# Nanobody mutations against a bacterial thioredoxin family protein

Target, a bacterial thioredoxin family protein: MPEEETGPVIKILGPGCPNCRRLEELVMEVLAELNLAVAVETVKDINEIAAHGVFGTPALIINKEIKVMGKVPGREALKEWLSGLHA

Starting nanobody, numbered sequentially along its chain: QVQLQQSGGGLVQAGGSLRLSCAASGRSFSTRPMGWFRQAPGKEREFVGGIGPINGYTTYADSVRGRFTISRDDAKATVYLQMNSLKPEDTAVYYCATIEDVPYYYEEDVTIIWGQGTQVTVSS

This is the structural model for those sequences.
Amino acid sequence: MPEEETGPVIKILGPGCPNCRRLEELVMEVLAELNLAVAVETVKDINEIAAHGVFGTPALIINKEIKVMGKVPGREALKEWLSGLHA
Amino acid sequence: QVQLQQSGGGLVQAGGSLRLSCAASGRSFSTRPMGWFRQAPGKEREFVGGIGPINGYTTYADSVRGRFTISRDDAKATVYLQMNSLKPEDTAVYYCATIEDVPYYYEEDVTIIWGQGTQVTVSS
Repeated sequence: MPEEETGPVIKILGPGCPNCRRLEELVMEVLAELNLAVAVETVKDINEIAAHGVFGTPALIINKEIKVMGKVPGREALKEWLSGLHA
Repeated sequence: QVQLQQSGGGLVQAGGSLRLSCAASGRSFSTRPMGWFRQAPGKEREFVGGIGPINGYTTYADSVRGRFTISRDDAKATVYLQMNSLKPEDTAVYYCATIEDVPYYYEEDVTIIWGQGTQVTVSS
């Protein structure tokens, strides 16, 4: 089996709300800016979202660590987090 | 009308361990996500970690991953936080939490039900 750092490392949890879409867009924009080809998984099923033990959406998980919950992060914070991928 | 009763906590030396418990009253514990937040003096309450129903999948904040473990016992309607390798910066009031309604998908308007809070103090 592949290790986590070689497969999808980014999850966006959210049922498609406006902030969930904005988080998806921001993540894609920053990945493009950093020229990173990293898999992004979107979880929209409410039962699957609840199964992750989160208390709000959108939620952003990078390398199995929750980075934000219930809000969209600032671009600079997101850029810092994503810069650590594929150094 | 879910109520959360916390226990555990106290004073512990750096490097030590502590286990917090949170018993839920009311219906449907086994279908609810459970979790822990903490609030240090002068800071906002922050998410520590959560555990989902059914599969018991856990999600942790960066600052505690690898040191803290969340588990649940559906028969006792209780969630636990095992804290290992404690550091002075872990000093905070710890709050057990769940979500009032399922399904939920509201962003910042999710209604969270809180426990009464348990002080954890880590001395160096």

All structures and binding outcomes here were predicted by computation, and none came from an assay.

## 1. T59Y, Y106S

The starting nanobody was the first template. Its T59 (CDR2) hydrogen-bonded to the target's H52 backbone and packed against I66, while its Y106 (CDR3) grazed target G56 and T57. The T59Y, Y106S candidate was a poorer predicted binder. It had no reliable pose, so the cause remained unclear.

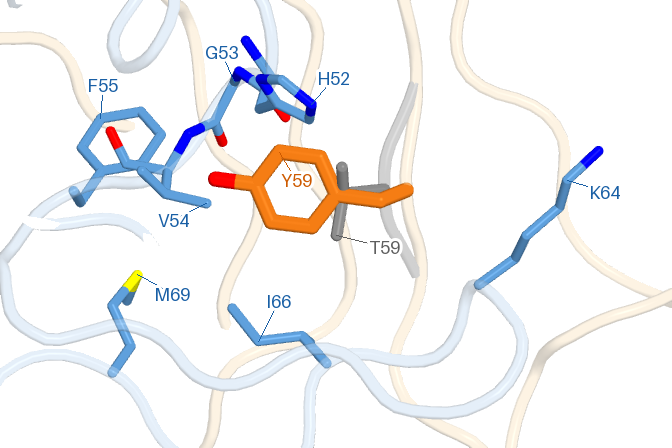
T59Y overlaid on the template's pose near target H52 and I66, with the old side chain gray, the new one orange and target residues blue. Only one of the repeated predictions is pictured each time, with dashes for its possible hydrogen bonds; some don't hold up in repeat predictions, and the text doesn't count them.

## 2. P33G, G35S, Y105D

In CDR1, P33 rested on target G53 and G35 brushed target F55; in CDR3, Y105 met target P15 and I46. Together, P33G, G35S and Y105D underperformed in silico. No dependable pose emerged, but losing a rigid proline and an aromatic ring may have cost packing.

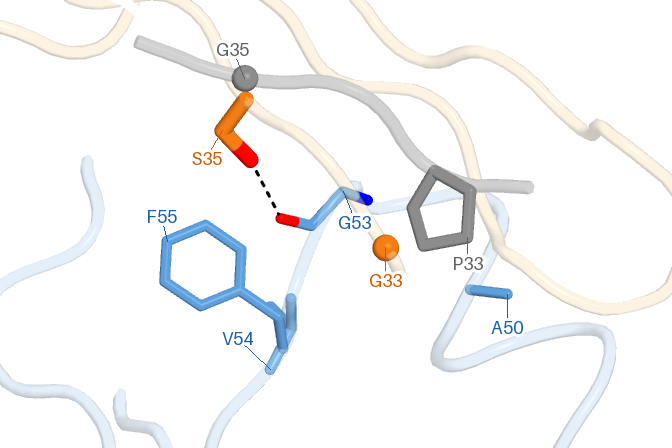
P33G and G35S beside target G53 and F55.

## 3. G50S, I99V

G50S enlarged a CDR2 glycine that skimmed target H52 and G53, and I99V shortened a CDR3 side chain lying against target F55. The candidate was predicted to bind worse. With its placement uncertain, crowding by serine and weaker hydrophobic packing were only possibilities.

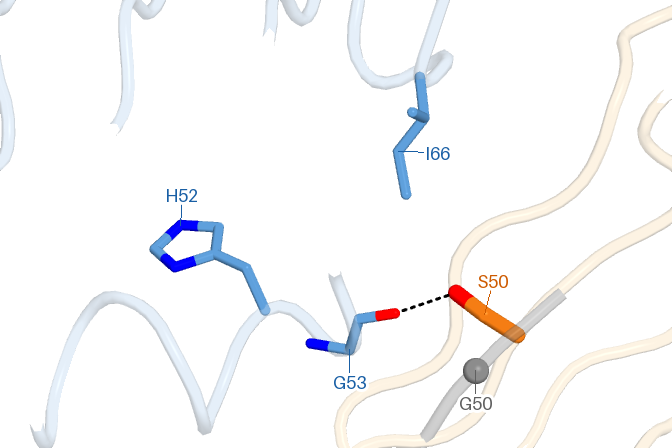
G50S near target H52, G53 and I66.

## 4. S28T, V102L

Neither S28 (CDR1) nor V102 (CDR3) touched the target consistently. With S28T and V102L, the candidate outperformed the template in silico and replaced it. T28 stayed out of steady contact, whereas L102 reached target A50. Leucine's extra length was thus the likelier contributor, although the mutations were not tested separately.

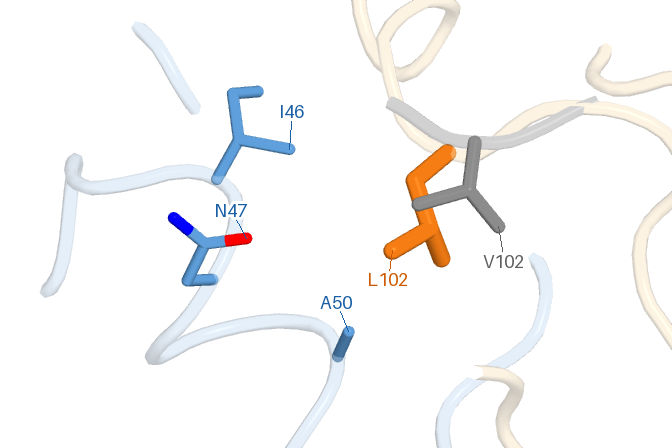
V102L beside target I46, N47 and A50.

## 5. T59Q, E107S, T111Y

T59Q replaced the threonine that engaged target H52 and I66. In CDR3, E107S removed a glutamate grazing target C17, and T111Y changed a residue without steady contacts. The candidate was superior by the score and became the template.

Q59 kept both the hydrogen bond and the packing, as a polar amide could. S107 and Y111 made no lasting contacts, but the binder's L102 gained target I46. That hydrophobic contact may have helped, though no single mutation could be credited.

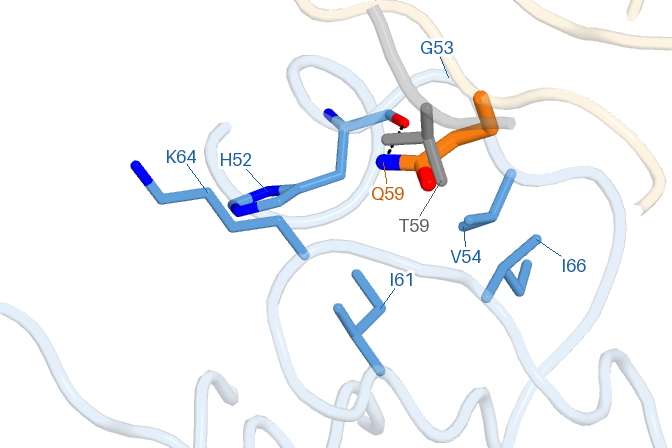
T59Q with target H52 and I66.

## 6. Y57R, L102E

Y57R and L102E put charges where the binder's Y57 (CDR2) had leaned on target H52, and its L102 on target I46 and A50. The candidate was a far poorer predicted binder and could not be placed reliably. Burying glutamate against nonpolar side chains was a plausible penalty, and arginine may have added to it.

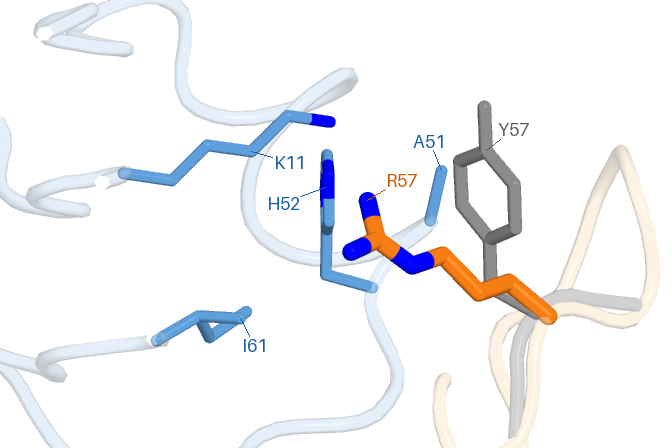
Y57R overlaid on the template's pose near target K11, A51 and H52.

## 7. Y57V, V110S

Y57V removed the ring beside target H52, and V110S replaced a CDR3 valine lightly touching target F55 and G56. This candidate was inferior by the score. V57 still met H52, but S110 had no steady partner. Other contacts shifted, and the binder's L102 lost target I46, suggesting less favorable seating despite new packing on target P15, A50 and G56.

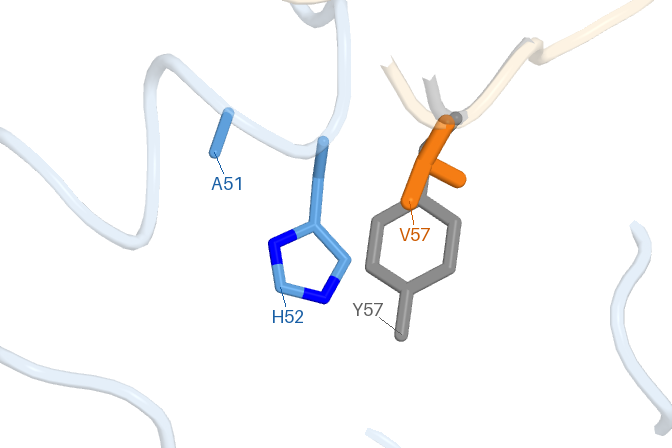
Y57V beside target A51 and H52.

## 8. T98I, I112M

In CDR3, T98 brushed target F55 and I112 packed against it. The T98I, I112M candidate underperformed in silico. Both new residues kept those roles, but the binder's A97 lost F55 and its framework F37 lost target M69. The reshaped side chains may have disturbed the fit around the ring.

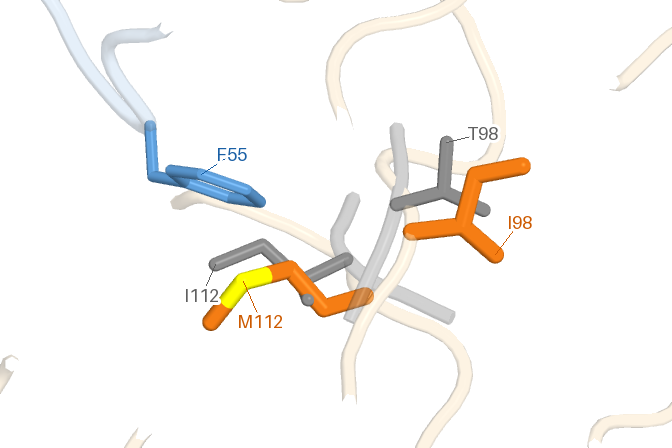
I112M and T98I around target F55.

## 9. G52V, T98Y

G52V added bulk in CDR2, where glycine skimmed target A50, A51 and G53, and T98Y did so near target F55. The candidate was predicted to bind far worse. It yielded no trustworthy pose; a lack of room for either larger residue was a possible cause.

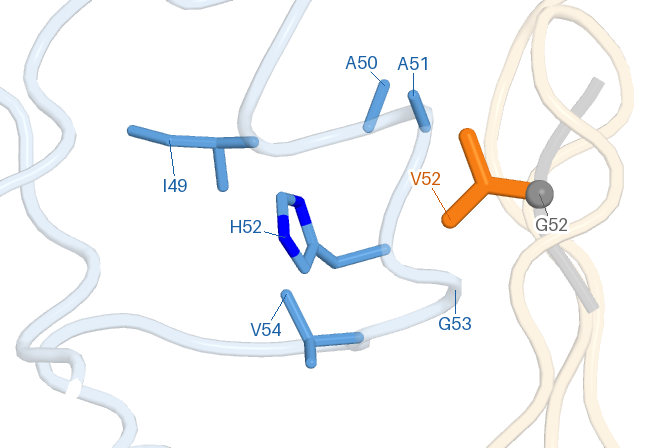
G52V overlaid on the template's pose near target A50, A51 and G53.

## 10. M34F, I51S

M34 (CDR1) and I51 (CDR2) made only glancing contact with target F55 and G53, respectively. Introducing M34F and I51S gave a far poorer predicted binder with no reliable pose. Such positions usually face a nanobody's core, so the mutations may have undermined loop support.

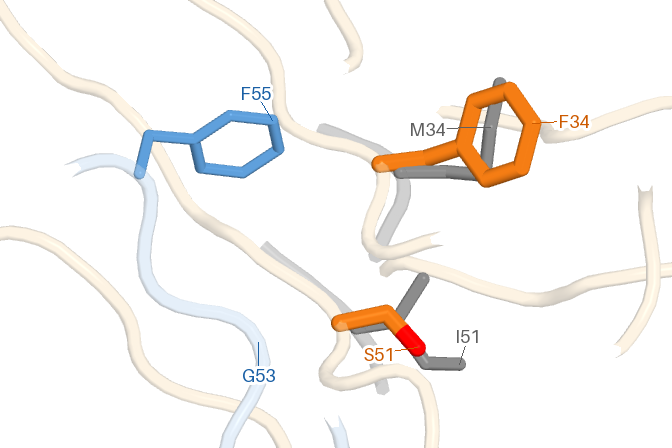
M34F and I51S overlaid on the template's pose near target G53 and F55.

## 11. P103L, D109N

P103L replaced a CDR3 proline grazing target I46, and D109N neutralized an aspartate in the same loop that had no steady partner. The candidate was predicted to bind better, and both mutations were carried forward. L103 still only grazed I46 and N109 remained free, while the binder's P33 gained target A50. These contacts explained little; altered loop flexibility or charge may have mattered.

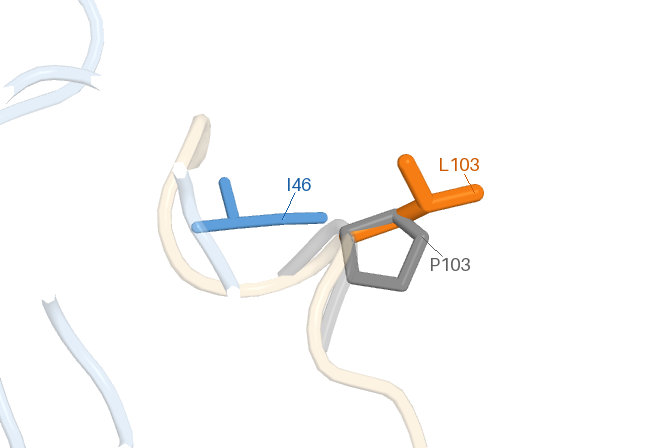
P103L beside target I46.

## 12. P33V, Y105I

In the new template, P33 rested on target A50. The binder's Y105 lay against target I46, I49, A50, V54 and T57, hydrogen-bonding to the V54 backbone and, through its own backbone, to T57. With P33V and Y105I, the candidate was far inferior by the score.

V33 touched target A50, G53 and F55, but I105 retained only packing on T57. Isoleucine, lacking tyrosine's ring and hydroxyl, probably could not fill the same site.

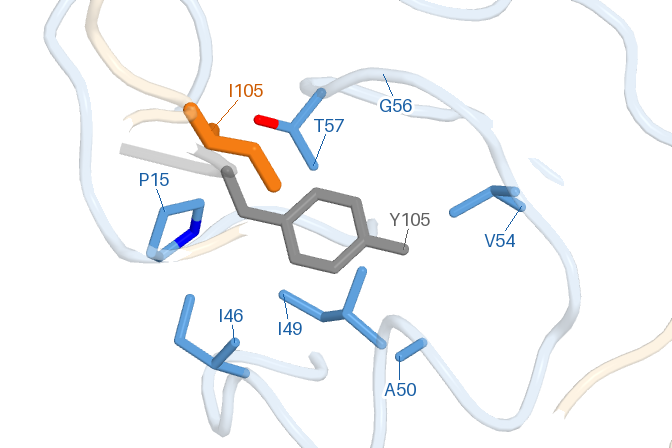
Y105I among target I46, I49, A50, V54 and T57.

## 13. Q59T, L102V, S107E

Q59T, L102V and S107E restored starting residues. The binder's Q59 had hydrogen-bonded to target H52, its L102 had covered target I46, N47 and A50, and its S107 had brushed target T57. The candidate underperformed by a wide margin in silico. T59 kept the bond and E107 the light touch, but V102 scarcely reached its partners, making the shorter side chain the leading suspect.

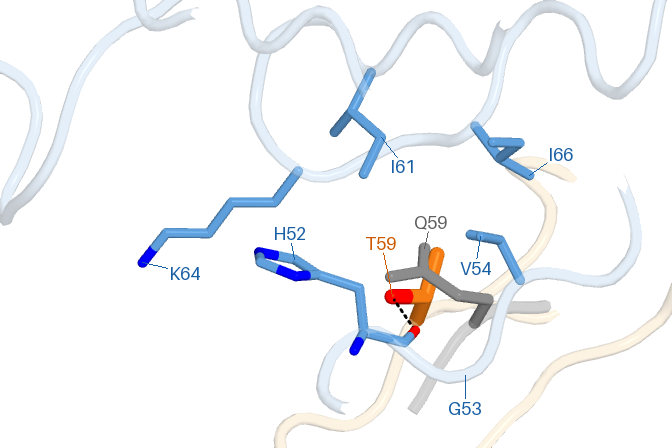
Q59T with target H52 and I66.

## 14. P33Y, M34W

P33Y and M34W placed large aromatics in CDR1, where proline had met target A50 and methionine had skimmed target F55. The result was a far poorer predicted binder. No convincing pose was found, perhaps because the rings crowded the interface or distorted the loop.

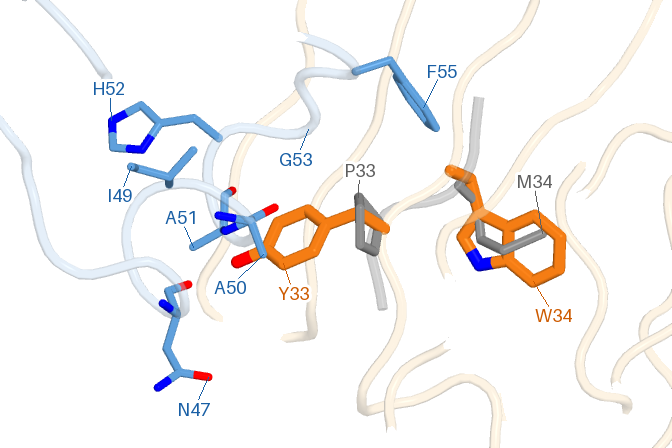
P33Y and M34W overlaid on the template's pose near target A50, G53 and F55.

## 15. L102W, Y105L

L102W and Y105L changed the CDR3 pair that shared target I46 and A50. The candidate was predicted to bind far worse. W102 made no steady contact, and L105 kept only I46, without hydrogen bonds. The binder's I112 also lost target F55. Hydrophobicity alone was apparently no substitute for shape and hydrogen bonding.

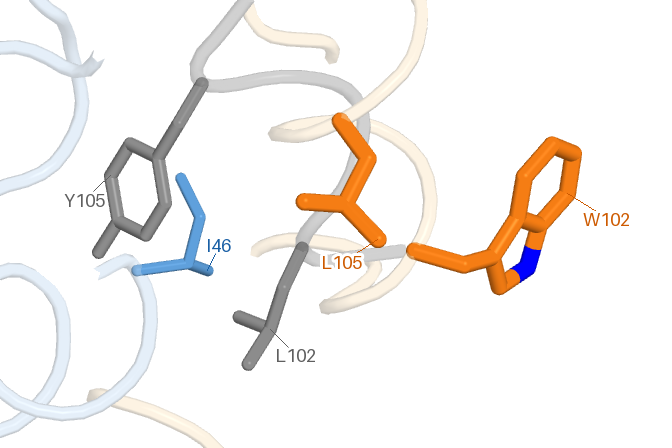
Y105L and L102W near target I46, with the old binder overlaid on the new pose.

## 16. Y57L, L102Y

The binder's Y57 packed against target H52 and shared a backbone hydrogen bond with target A51; its L102 covered target I46, N47 and A50. The Y57L, L102Y candidate was inferior by the score. Both replacements preserved these interactions, so the contacts did not explain the decline.

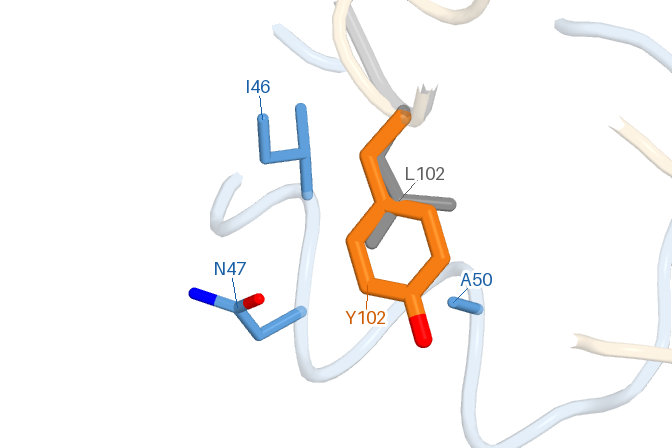
L102Y beside target I46, N47 and A50.

## 17. P53W, G56T

In CDR2, P53 lightly touched target A50 and A51, and G56 brushed A51. Combining P53W with G56T produced a poorer predicted binder. W53 packed against both alanines, but T56 had no steady partner and the binder's Y57 lost its backbone bond to A51. Proline and glycine may have maintained the loop shape behind that bond.

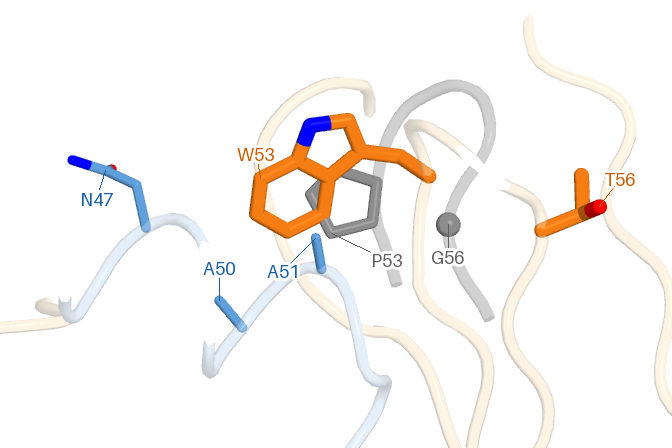
P53W and G56T near target N47, A50 and A51.

## 18. I51G, L102F

I51G removed a CDR2 side chain at a position grazing target G53, and L102F replaced the leucine on target I46, N47 and A50. The candidate greatly underperformed in silico. F102 missed N47, and framework R65 stopped packing against target E65. As in candidate 10, losing I51 may have weakened CDR2's support.

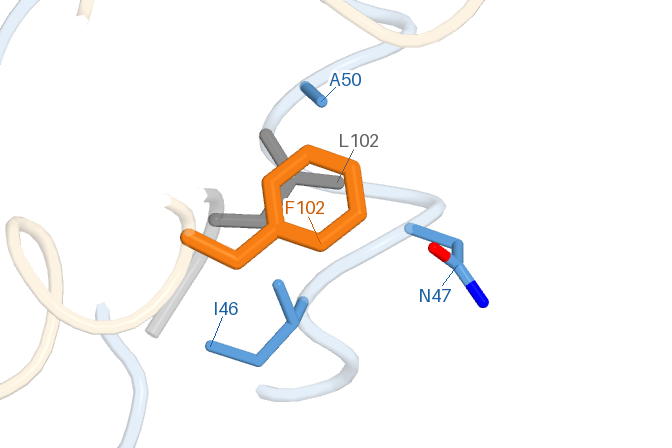
L102F beside target I46, N47 and A50.

## 19. I99V, I112S

I99V and I112S shrank CDR3 isoleucines that both pressed against target F55. The candidate was far inferior by the score. V99 kept its contact, but S112 hardly reached the ring, and the binder's R65 lost its salt bridge to target E65. New contacts from binder E108 to target C17 and N19 did not compensate. Reduced hydrophobic cover of F55 was a likely cause.

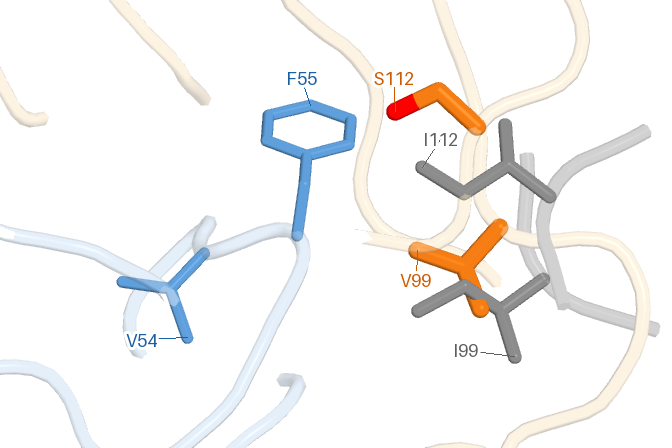
I99V and I112S beside target V54 and F55.

## The final template

Candidate 11 was the best overall and a far better predicted binder than the start. It carried S28T, T59Q, V102L, P103L, E107S, D109N and T111Y, and its interface was modelled with confidence.

Final sequence: QVQLQQSGGGLVQAGGSLRLSCAASGRTFSTRPMGWFRQAPGKEREFVGGIGPINGYTQYADSVRGRFTISRDDAKATVYLQMNSLKPEDTAVYYCATIEDLLYYYSENVYIIWGQGTQVTVSS

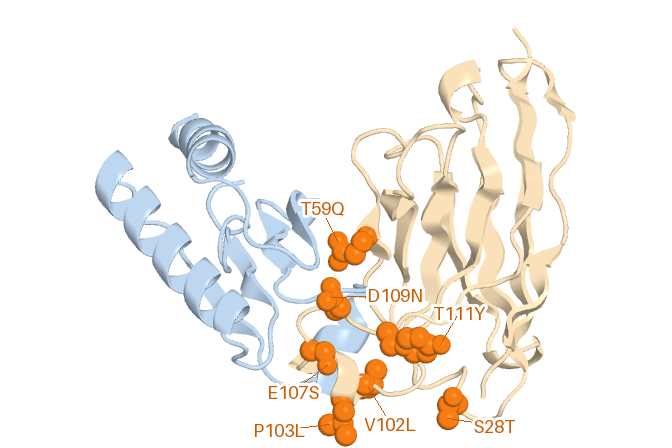
The final complex, with the target pale blue, the binder pale orange and side chains that differ from the start as orange spheres.

## What the predictions favored

The predictions favored a hydrophobic surround for target F55, built from the binder's F37, F47, A97, I99 and I112, with both phenylalanines also meeting target M69. Against the target helix bearing I46 and A50, they preferred leucine at binder position 102 and tyrosine at 105, which combined broad packing with hydrogen bonds. Polar links came from the binder's Y57 and Q59 to the target backbone at A51 and H52, and from its R65 to target E65.

Changes to avoid, judged only in combinations, included shorter, charged or aromatic residues at binder position 102, replacement of Y57 or Y105, and reshaping of the side chains around target F55. The predictions also favored leaving the binder's P33, M34, I51, P53 and CDR2 glycines intact, probably because loop shape mattered even where direct contact was light.